The binder covered a broad, mostly helical face of a trigger factor C-terminal domain-containing protein from Candidatus Saccharibacteria. Hydrophobic patches ran across this surface, bordered by charged side chains.

Target sequence: MFRLDEQFLKDIGLDGLPEEQKKPFLQHIYSELELRVGTKLSDGLSDEQLEEFEKIIDRDQEKIQSWLAEHAPAYLQEDAFKKLQEATKLPAEDPRLVAEFTATKWLEVNRPDYRQVVAQVLEELKQEIMTNRDTILGGISQQPPVSTPDDGQITQAS

The starting design was a 90-residue, three-helix minibinder: MRETRRQRYLNKYARRLLFIGFLFELREELEELEPYLSEEYVEELFEALREIYNYMLEDDDPKEVLEMAYKMKEKIEEIKEAVEERKKNQ

Predicted structure:
Amino acid sequence: MFRLDEQFLKDIGLDGLPEEQKKPFLQHIYSELELRVGTKLSDGLSDEQLEEFEKIIDRDQEKIQSWLAEHAPAYLQEDAFKKLQEATKLPAEDPRLVAEFTATKWLEVNRPDYRQVVAQVLEELKQEIMTNRDTILGGISQQPPVSTPDDGQITQAS
Amino acid sequence: MRETRRQRYLNKYARRLLFIGFLFELREELEELEPYLSEEYVEELFEALREIYNYMLEDDDPKEVLEMAYKMKEKIEEIKEAVEERKKNQ
């Protein structure tokens, strides 16, 4: 997984941003990733798949347990479950832990390309940022994901 | 309406997927610092990270979870600088 940190800014040529602008910029990129990844993943899912996913996200315990029994009956031994359990220090039966794992496993089953989708969106964003690097460094932030250009562009005195 | 609800669920999941990745990266950075810190301080840092994970599992407010993660990142960067300064004095 990529890291949205100082090294990321250096890799795309933006380590010259004023320090106070670096964190807001990274937060904006993170929000843009969320939007684009979510949009691309939804494009390949049926109404039945989406309804199933909604129940899992809403922590419908009956649905989660029946789904796991069918698709991941040995989930307690899976490395992904162990990693999430270690990161949270929650007991194996904690419904939040089980639901979060189930959502991740569901995605692996129904969109096995999701890591590639994330990587593709990130690469697209990197190219957009690098194309607009001079504008960004001139004190004009890339607009948050808004549909119209912002007339409140940063002043040229920057 | 149904499409709007669908979009909300997928955006929520994409958010969580990306946050899990971010928090695992923070965990890796802490693991690299572990040899240079006291065992008690390391435990505090990992507990703070676990609290962010658990807050993400309970709270659907993405701005707050992201802010907590960036505050942890800032703390890790401060520790890295202190560790590098200590190495130069050894």
């Amino acid at each position: 997984m990529f890291r949205l940190d100082e090294q990321f800014l250096k890799d795309i040529g933006l380590d010259g941003l004023p320090e106070e602008q670096k964190k807001p910029f990274l937060q904006h990129i993170y929000s843009e990733l969320e939007l684009r990844v979510g949009t691309k993943l939804s494009d390949g899912l049926s109404d039945e798949q989406l309804e199933e996913f909604e129940k899992i996200i809403d922590r419908d315990q009956e649905k989660i347990q029946s789904w796991l029994a069918e698709h991941a009956p040995a989930y307690l031994q899976e490395d992904a479950f162990k990693k999430l359990q270690e990161a949270t220090k929650l007991p194996a039966e904690d419904p939040r832990l089980v639901a979060e794992f189930t959502a991740t496993k569901w995605l692996e089953v129904n969109r096995p390309d999701y890591r590639q989708v994330v990587a593709q969106v990130l690469e697209e964003l990197k190219q957009e940022i690098m194309t607009n690097r001079d504008t960004i460094l001139g004190g004009i932030s890339q607009q948050p994901p808004v549909s119209t250009p912002d007339d409140g562009q940063i002043t040229q005195a920057s | 309406m149904r499409e709007t609800r669908r979009q909300r669920y997928l955006n929520k999941y994409a958010r969580r997927l990306l946050f899990i990745g971010f928090l695992f990266e923070l965990r890796e950075e802490l693991e690299e610092l572990e040899p240079y810190l006291s065992e008690e301080y390391v435990e505090e840092l990992f507990e703070a990270l676990r609290e962010i994970y658990n807050y993400m599992l309970e709270d659907d407010d993405p701005k707050e979870v992201l802010e907590m993660a960036y505050k942890m990142k800032e703390k890790i960067e401060e520790i890295k600088e202190a560790v590098e300064e200590r190495k130069k004095n050894q």

Its first helix lay along the target's Y30, E34, F53, I57 and L107. The second met the loop beyond target T88, and the third crossed target K23 and Q27. All structures and binding outcomes here were computed, not measured.

## Mutant 1

Y9G+R16N+R50Q changed the first two helices. Y9 had rested on target E54 and I57 and hydrogen-bonded to D58, R16 had paired with target E100, and R50 had lain against target T88 and K89. The mutant ranked worse than the start. N16 still hydrogen-bonded to E100 and Q50 kept the same neighbours, but G9 made almost no contact. Glycine removes packing surface and destabilizes helices, making it a likely culprit.

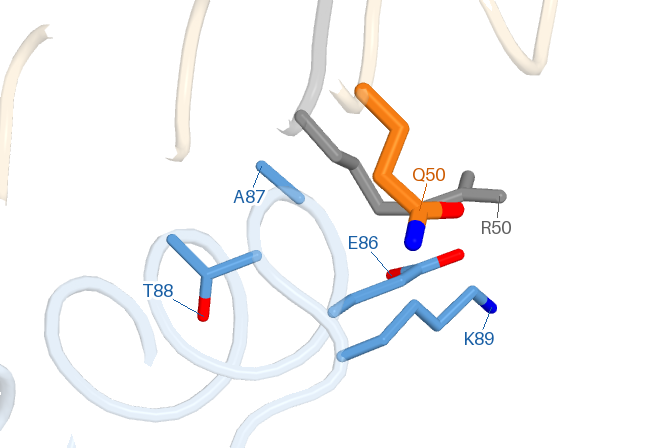
R50Q beside target T88 and K89, with the old side chain gray, the new one orange and target residues blue. These views use one predicted model apiece and draw its polar contacts as dashes; some don't hold up in repeat predictions, and the text doesn't count them.

## Mutant 2

In L10A+A14M+R50W, the outgoing L10 had touched target S42 and F53, A14 target E34 and V37, and R50 target T88 and K89. A weaker binder was expected, and no reliable pose emerged. Shrinking one interface side chain while enlarging another a turn away may have unseated the first helix.

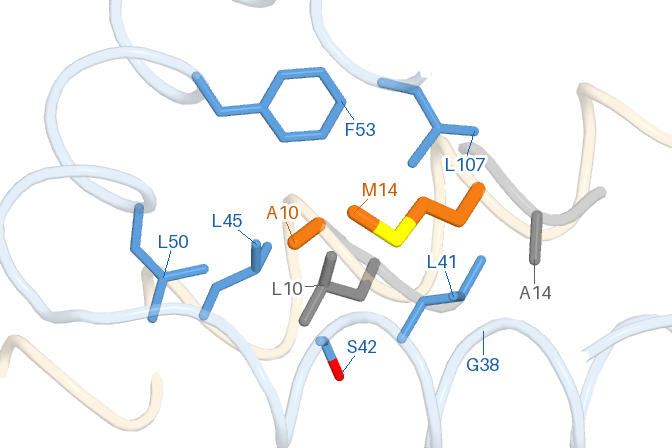
A14M and L10A near target L41, S42 and F53.

## Mutant 3

Y9W+L18N+R27D replaced the tyrosine bonded to target D58, a leucine nestled among target Y30, L33, E34 and V118, and an arginine paired with target E86. It ranked worse. The binder shifted, W9 lost the hydrogen bond, N18 moved to target M1, and D27 only grazed target A87. Polar asparagine probably suited the hydrophobic patch poorly, and aspartate could not pair with a glutamate.

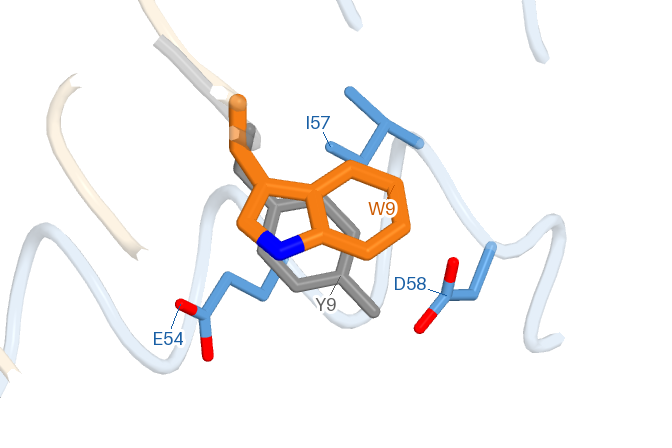
Y9W with target E54, I57 and D58.

## Mutant 4

Next came Y13W+R16E+E67V. Y13 had sat among target F53, I57, A103 and L107, hydrogen-bonding to T104; R16 had bridged to target E100, and E67 had bonded to target Q27. This mutant was expected to be a far weaker binder and could not be placed with confidence. Tryptophan may have been too bulky, and E16 would have faced another acid.

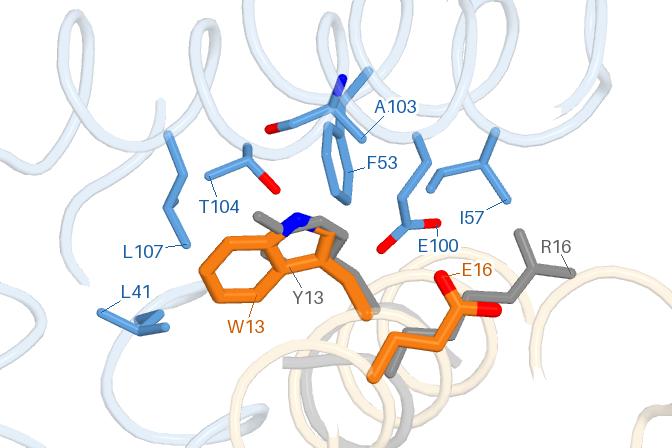
Y13W and R16E near target F53, E100, T104 and L107.

## Mutant 5

L10H+R15Y+K73T altered the leucine on target S42 and F53, along with side chains that formed salt bridges to target E34 and D5, respectively. The ranking was worse. H10 lay against target L50 and F53, Y15 touched E34 without a charge to offer, and T73 brushed target R3. Losing the E34 pairing or placing a polar ring against hydrophobic residues could explain the decline.

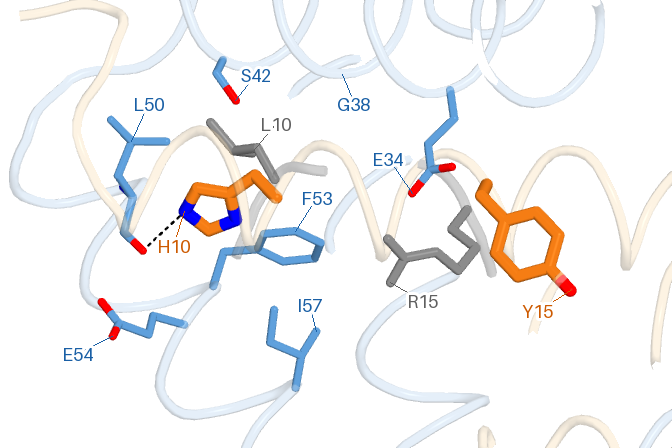
L10H and R15Y with target E34, L50 and F53.

## Mutant 6

R5W+Y53S+K73Y touched every helix. R5 had paired with target E54 and D58, the binder's Y53 had covered target A87 and T88, and K73 had paired with target D5. The mutant ranked far worse. With no dependable pose the cause stayed uncertain, though the mutations removed both charge complementarity and a broad packing surface.

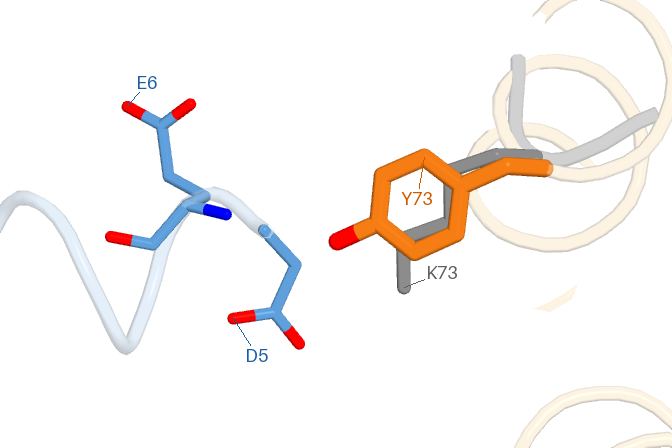
K73Y near target D5 and E6, with the mutant laid onto the earlier design's pose.

## Mutant 7

In V42A+E67R+Y70L, V42 had made no lasting target contact, E67 had bonded to target Q27, and Y70 had spanned target K23, L26 and Q27. The expectation was a weaker binder. A42 stayed off the interface, R67 hardly reached Q27, and L70 touched target D5, K23 and L26. The third helix may have fitted less snugly with a smaller side chain at 70.

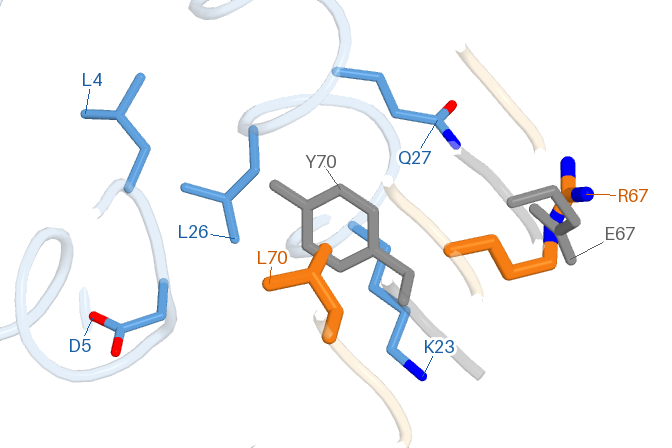
Y70L and E67R beside target D5, K23, L26 and Q27.

## Mutant 8

Y9F+L57Q+E74M removed the hydroxyl from the tyrosine bonded to target D58, replaced a leucine lying on target T88, R96 and E100, and neutralized a partner of target K23. It ranked far worse, with no trustworthy pose. Every substitution tried at 9 gave up the hydroxyl, suggesting that it mattered, although none was tested alone.

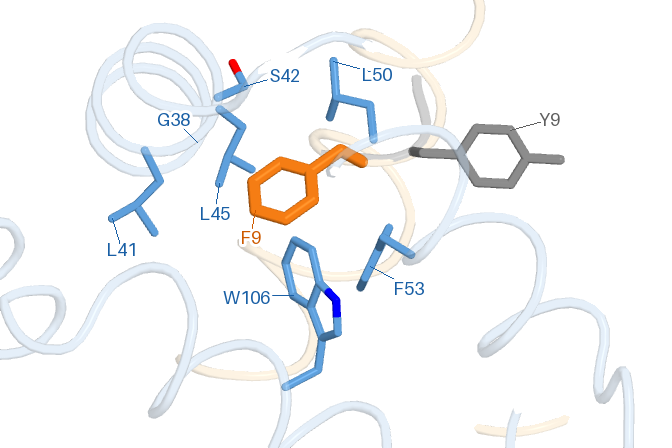
Y9F near target L41, L50, F53 and W106.

## Mutant 9

L10D+K12E+L18Y fell entirely within the first helix, where L10 had contacted target S42 and F53, K12 target I57, and L18 the patch around target L33 and V118. A much weaker binder was expected, and its placement was unresolved. Burying aspartate against F53 would be costly, and the added acids may have been repelled by the target's nearby E54 and D58.

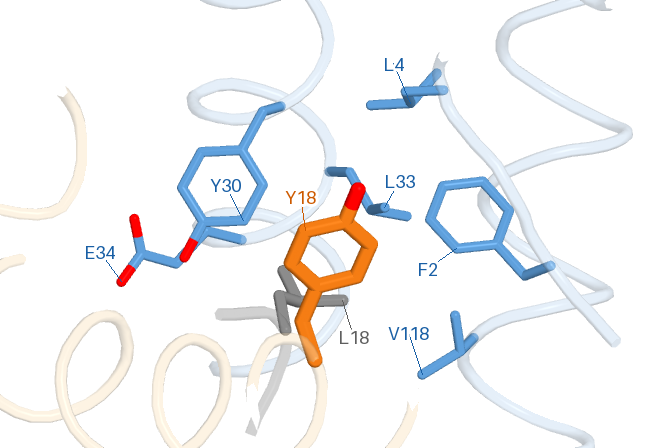
L18Y among target Y30, L33, E34 and V118.

## Mutant 10

Y13L+E67Y+K73A replaced the tyrosine hydrogen-bonded to target A103 and T104, the glutamate bonded to target Q27, and the lysine paired with target D5. It ranked far better and became the best design so far, with all three mutations carried forward.

L13 settled against target L41, F53 and L107, Y67 lay on target K23, and A73 made little contact. Elsewhere, N11 gained contact with target E34 and F22 with target R3. Leucine probably fitted the hydrophobic pocket well enough to outweigh the lost polar bonds, though its share of the gain could not be separated.

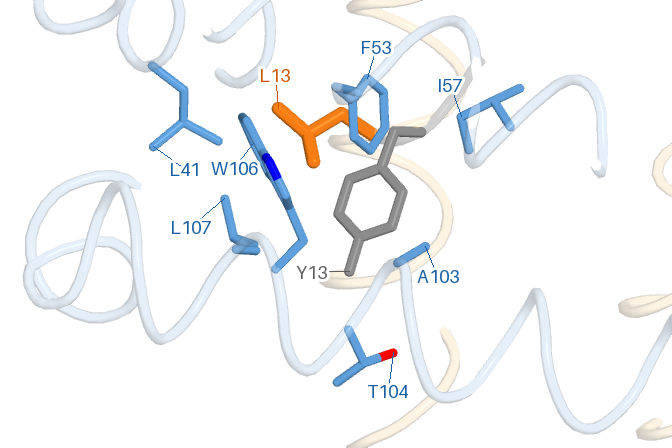
Y13L among target L41, F53, W106 and L107.

## Mutant 11

F24L+N54H+L66F was built on mutant 10. There, F24 had touched target K83 and L84, N54 had just reached target T88, and L66 had sat on target L4, L26 and Y30. Expected to be a stronger binder, it took over as the best design so far, and all its mutations were kept.

L24 left the interface, while H54 hydrogen-bonded to the T88 backbone and leaned on target L90. F66 retained leucine's neighbours. A firmer hold on the loop, fuller packing at 66, or both may have helped.

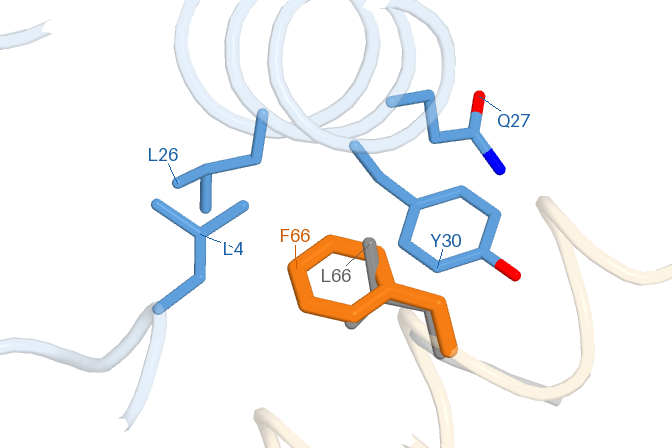
L66F with target L4, L26 and Y30.

## Mutant 12

Before L17I+L18F+R27Y, L17 had touched target L107, Y114 and V118, L18 target L33, E34 and V118, and R27 had paired with target E86. The mutant ranked about the same, so mutant 11 stayed. I17 and F18 both lost V118, but F18 picked up target Y30, and Y27 hydrogen-bonded to E86. These conservative exchanges of contacts apparently balanced out.

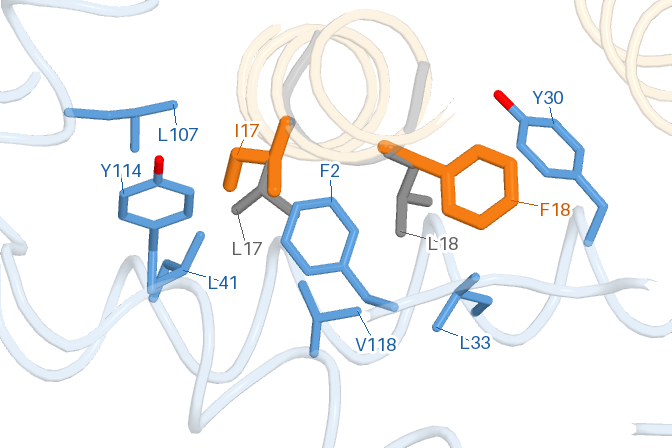
L17I and L18F near target Y30, L33, Y114 and V118.

## Mutant 13

E25F+Y67N+K71E changed a glutamate paired with target R3, a tyrosine that lay on target K23 and bonded to E19, and a lysine paired with that same E19. The result ranked far worse than mutant 11. F25 still touched R3, but N67 and E71 only skimmed the target, and the binder's E29 also lost its R3 salt bridge. Weakened charge pairing along this edge was a plausible cause.

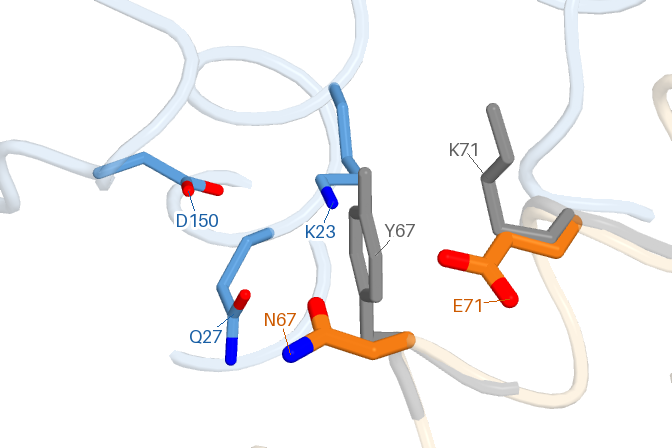
Y67N and K71E near target K23 and Q27, with the old binder laid onto the new pose.

## Mutant 14

L13Y+F22W+H54N restored two starting residues and enlarged a third. L13 had nestled among target L41, F53, W106 and L107, F22 had touched target R3, and H54 had held target T88 and L90. This was expected to be a far weaker binder than mutant 11. Y13 regained its bonds to target T104 but missed L41 and W106, W22 made only glancing contact, and N54 let go of the loop. Hydrogen bonds at 13 seemed a poor exchange for hydrophobic fit, though the other losses could also have contributed.

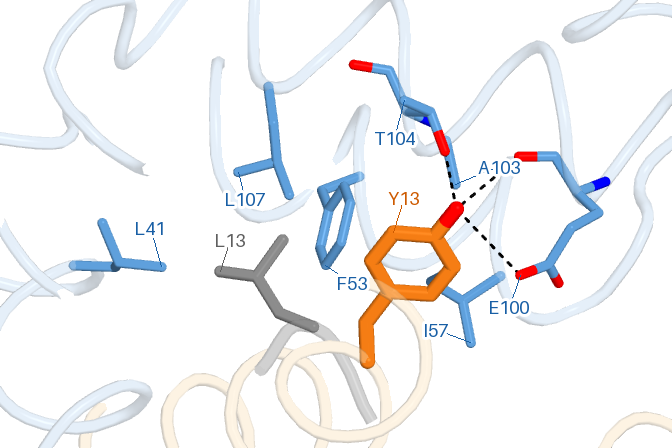
L13Y with target L41, F53, T104 and L107.

## Mutant 15

L13H+R50Y+H54Y replaced the same pocket leucine, together with the arginine on target T88 and K89 and the histidine on target T88 and L90. The ranking was far worse than for mutant 11. H13 touched target F53, A103 and L107 but not L41 or W106. Y50 kept only K89, and Y54 scarcely reached target R96. Both the pocket and the loop were probably held more loosely.

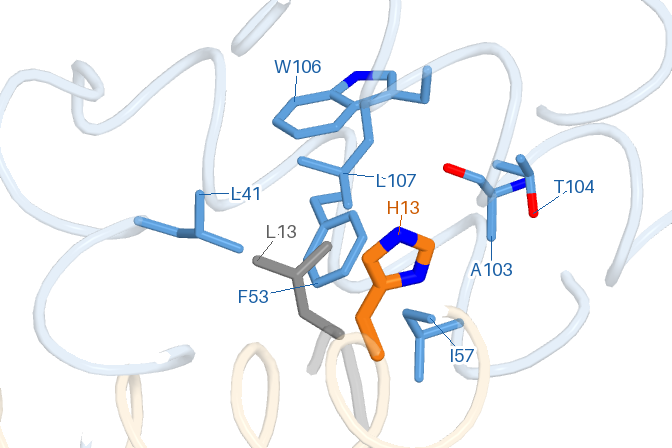
L13H among target L41, F53, A103, W106 and L107.

## Mutant 16

In F22S+P62G+Y70F, F22 had rested on target R3, P62 on target Y30, and Y70 on target D5, E6 and L26, hydrogen-bonding to E6. The mutant was expected to be a weaker binder than mutant 11. S22 bonded to the backbone of target F2, G62 largely lost Y30, and F70 kept its packing without the hydrogen bond. The binder's E64 also lost its salt bridge to target K23. Several small losses may have added up.

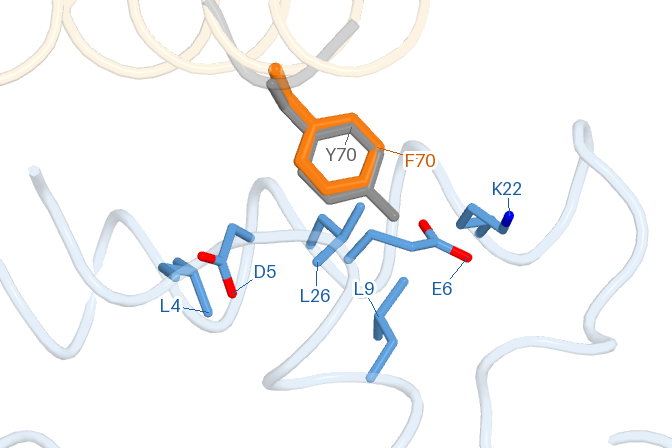
Y70F beside target D5, E6 and L26.

## What the target wants

The best design overall was mutant 11, carrying Y13L+F24L+N54H+L66F+E67Y+K73A. It ranked far better than the start and had a confidently predicted interface.

Final sequence: MRETRRQRYLNKLARRLLFIGFLLELREELEELEPYLSEEYVEELFEALREIYHYMLEDDDPKEVFYMAYKMAEKIEEIKEAVEERKKNQ

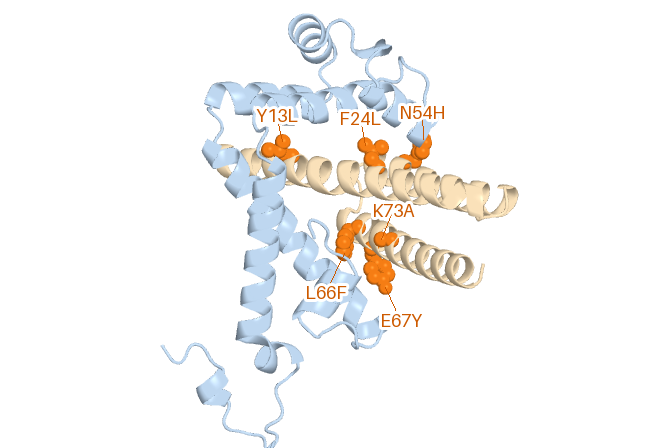
The final complex, with the target pale blue, the binder pale orange and side chains that differ from the start as orange spheres.

Because mutations always came in groups, the preferences at individual positions are inferences. The predictions favored a hydrophobic first helix: leucine at 13 against target L41, F53, W106 and L107, leucine at 10, a small residue at 14, and nonpolar side chains at 17 and 18 near target Y114 and L33. Around this core they favored Y9 bonding to target D58, and arginines at 5, 15 and 16 facing target E54, E34 and E100.

On the second helix, the predictions favored R50, Y53 and H54 around target T88. On the third, they favored F66 over target L26 and Y30, tyrosines at 67 and 70 reaching target E19 and E6, and K71 opposite E19. Binder acids at 25 and 29 complemented target R3, whereas the salt bridge from position 73 was dispensable.

The predictions argued against aromatic rings at 13, polar residues at 10 or 18, dropping the hydroxyl at 9 or 70, and placing acids opposite the target's glutamates.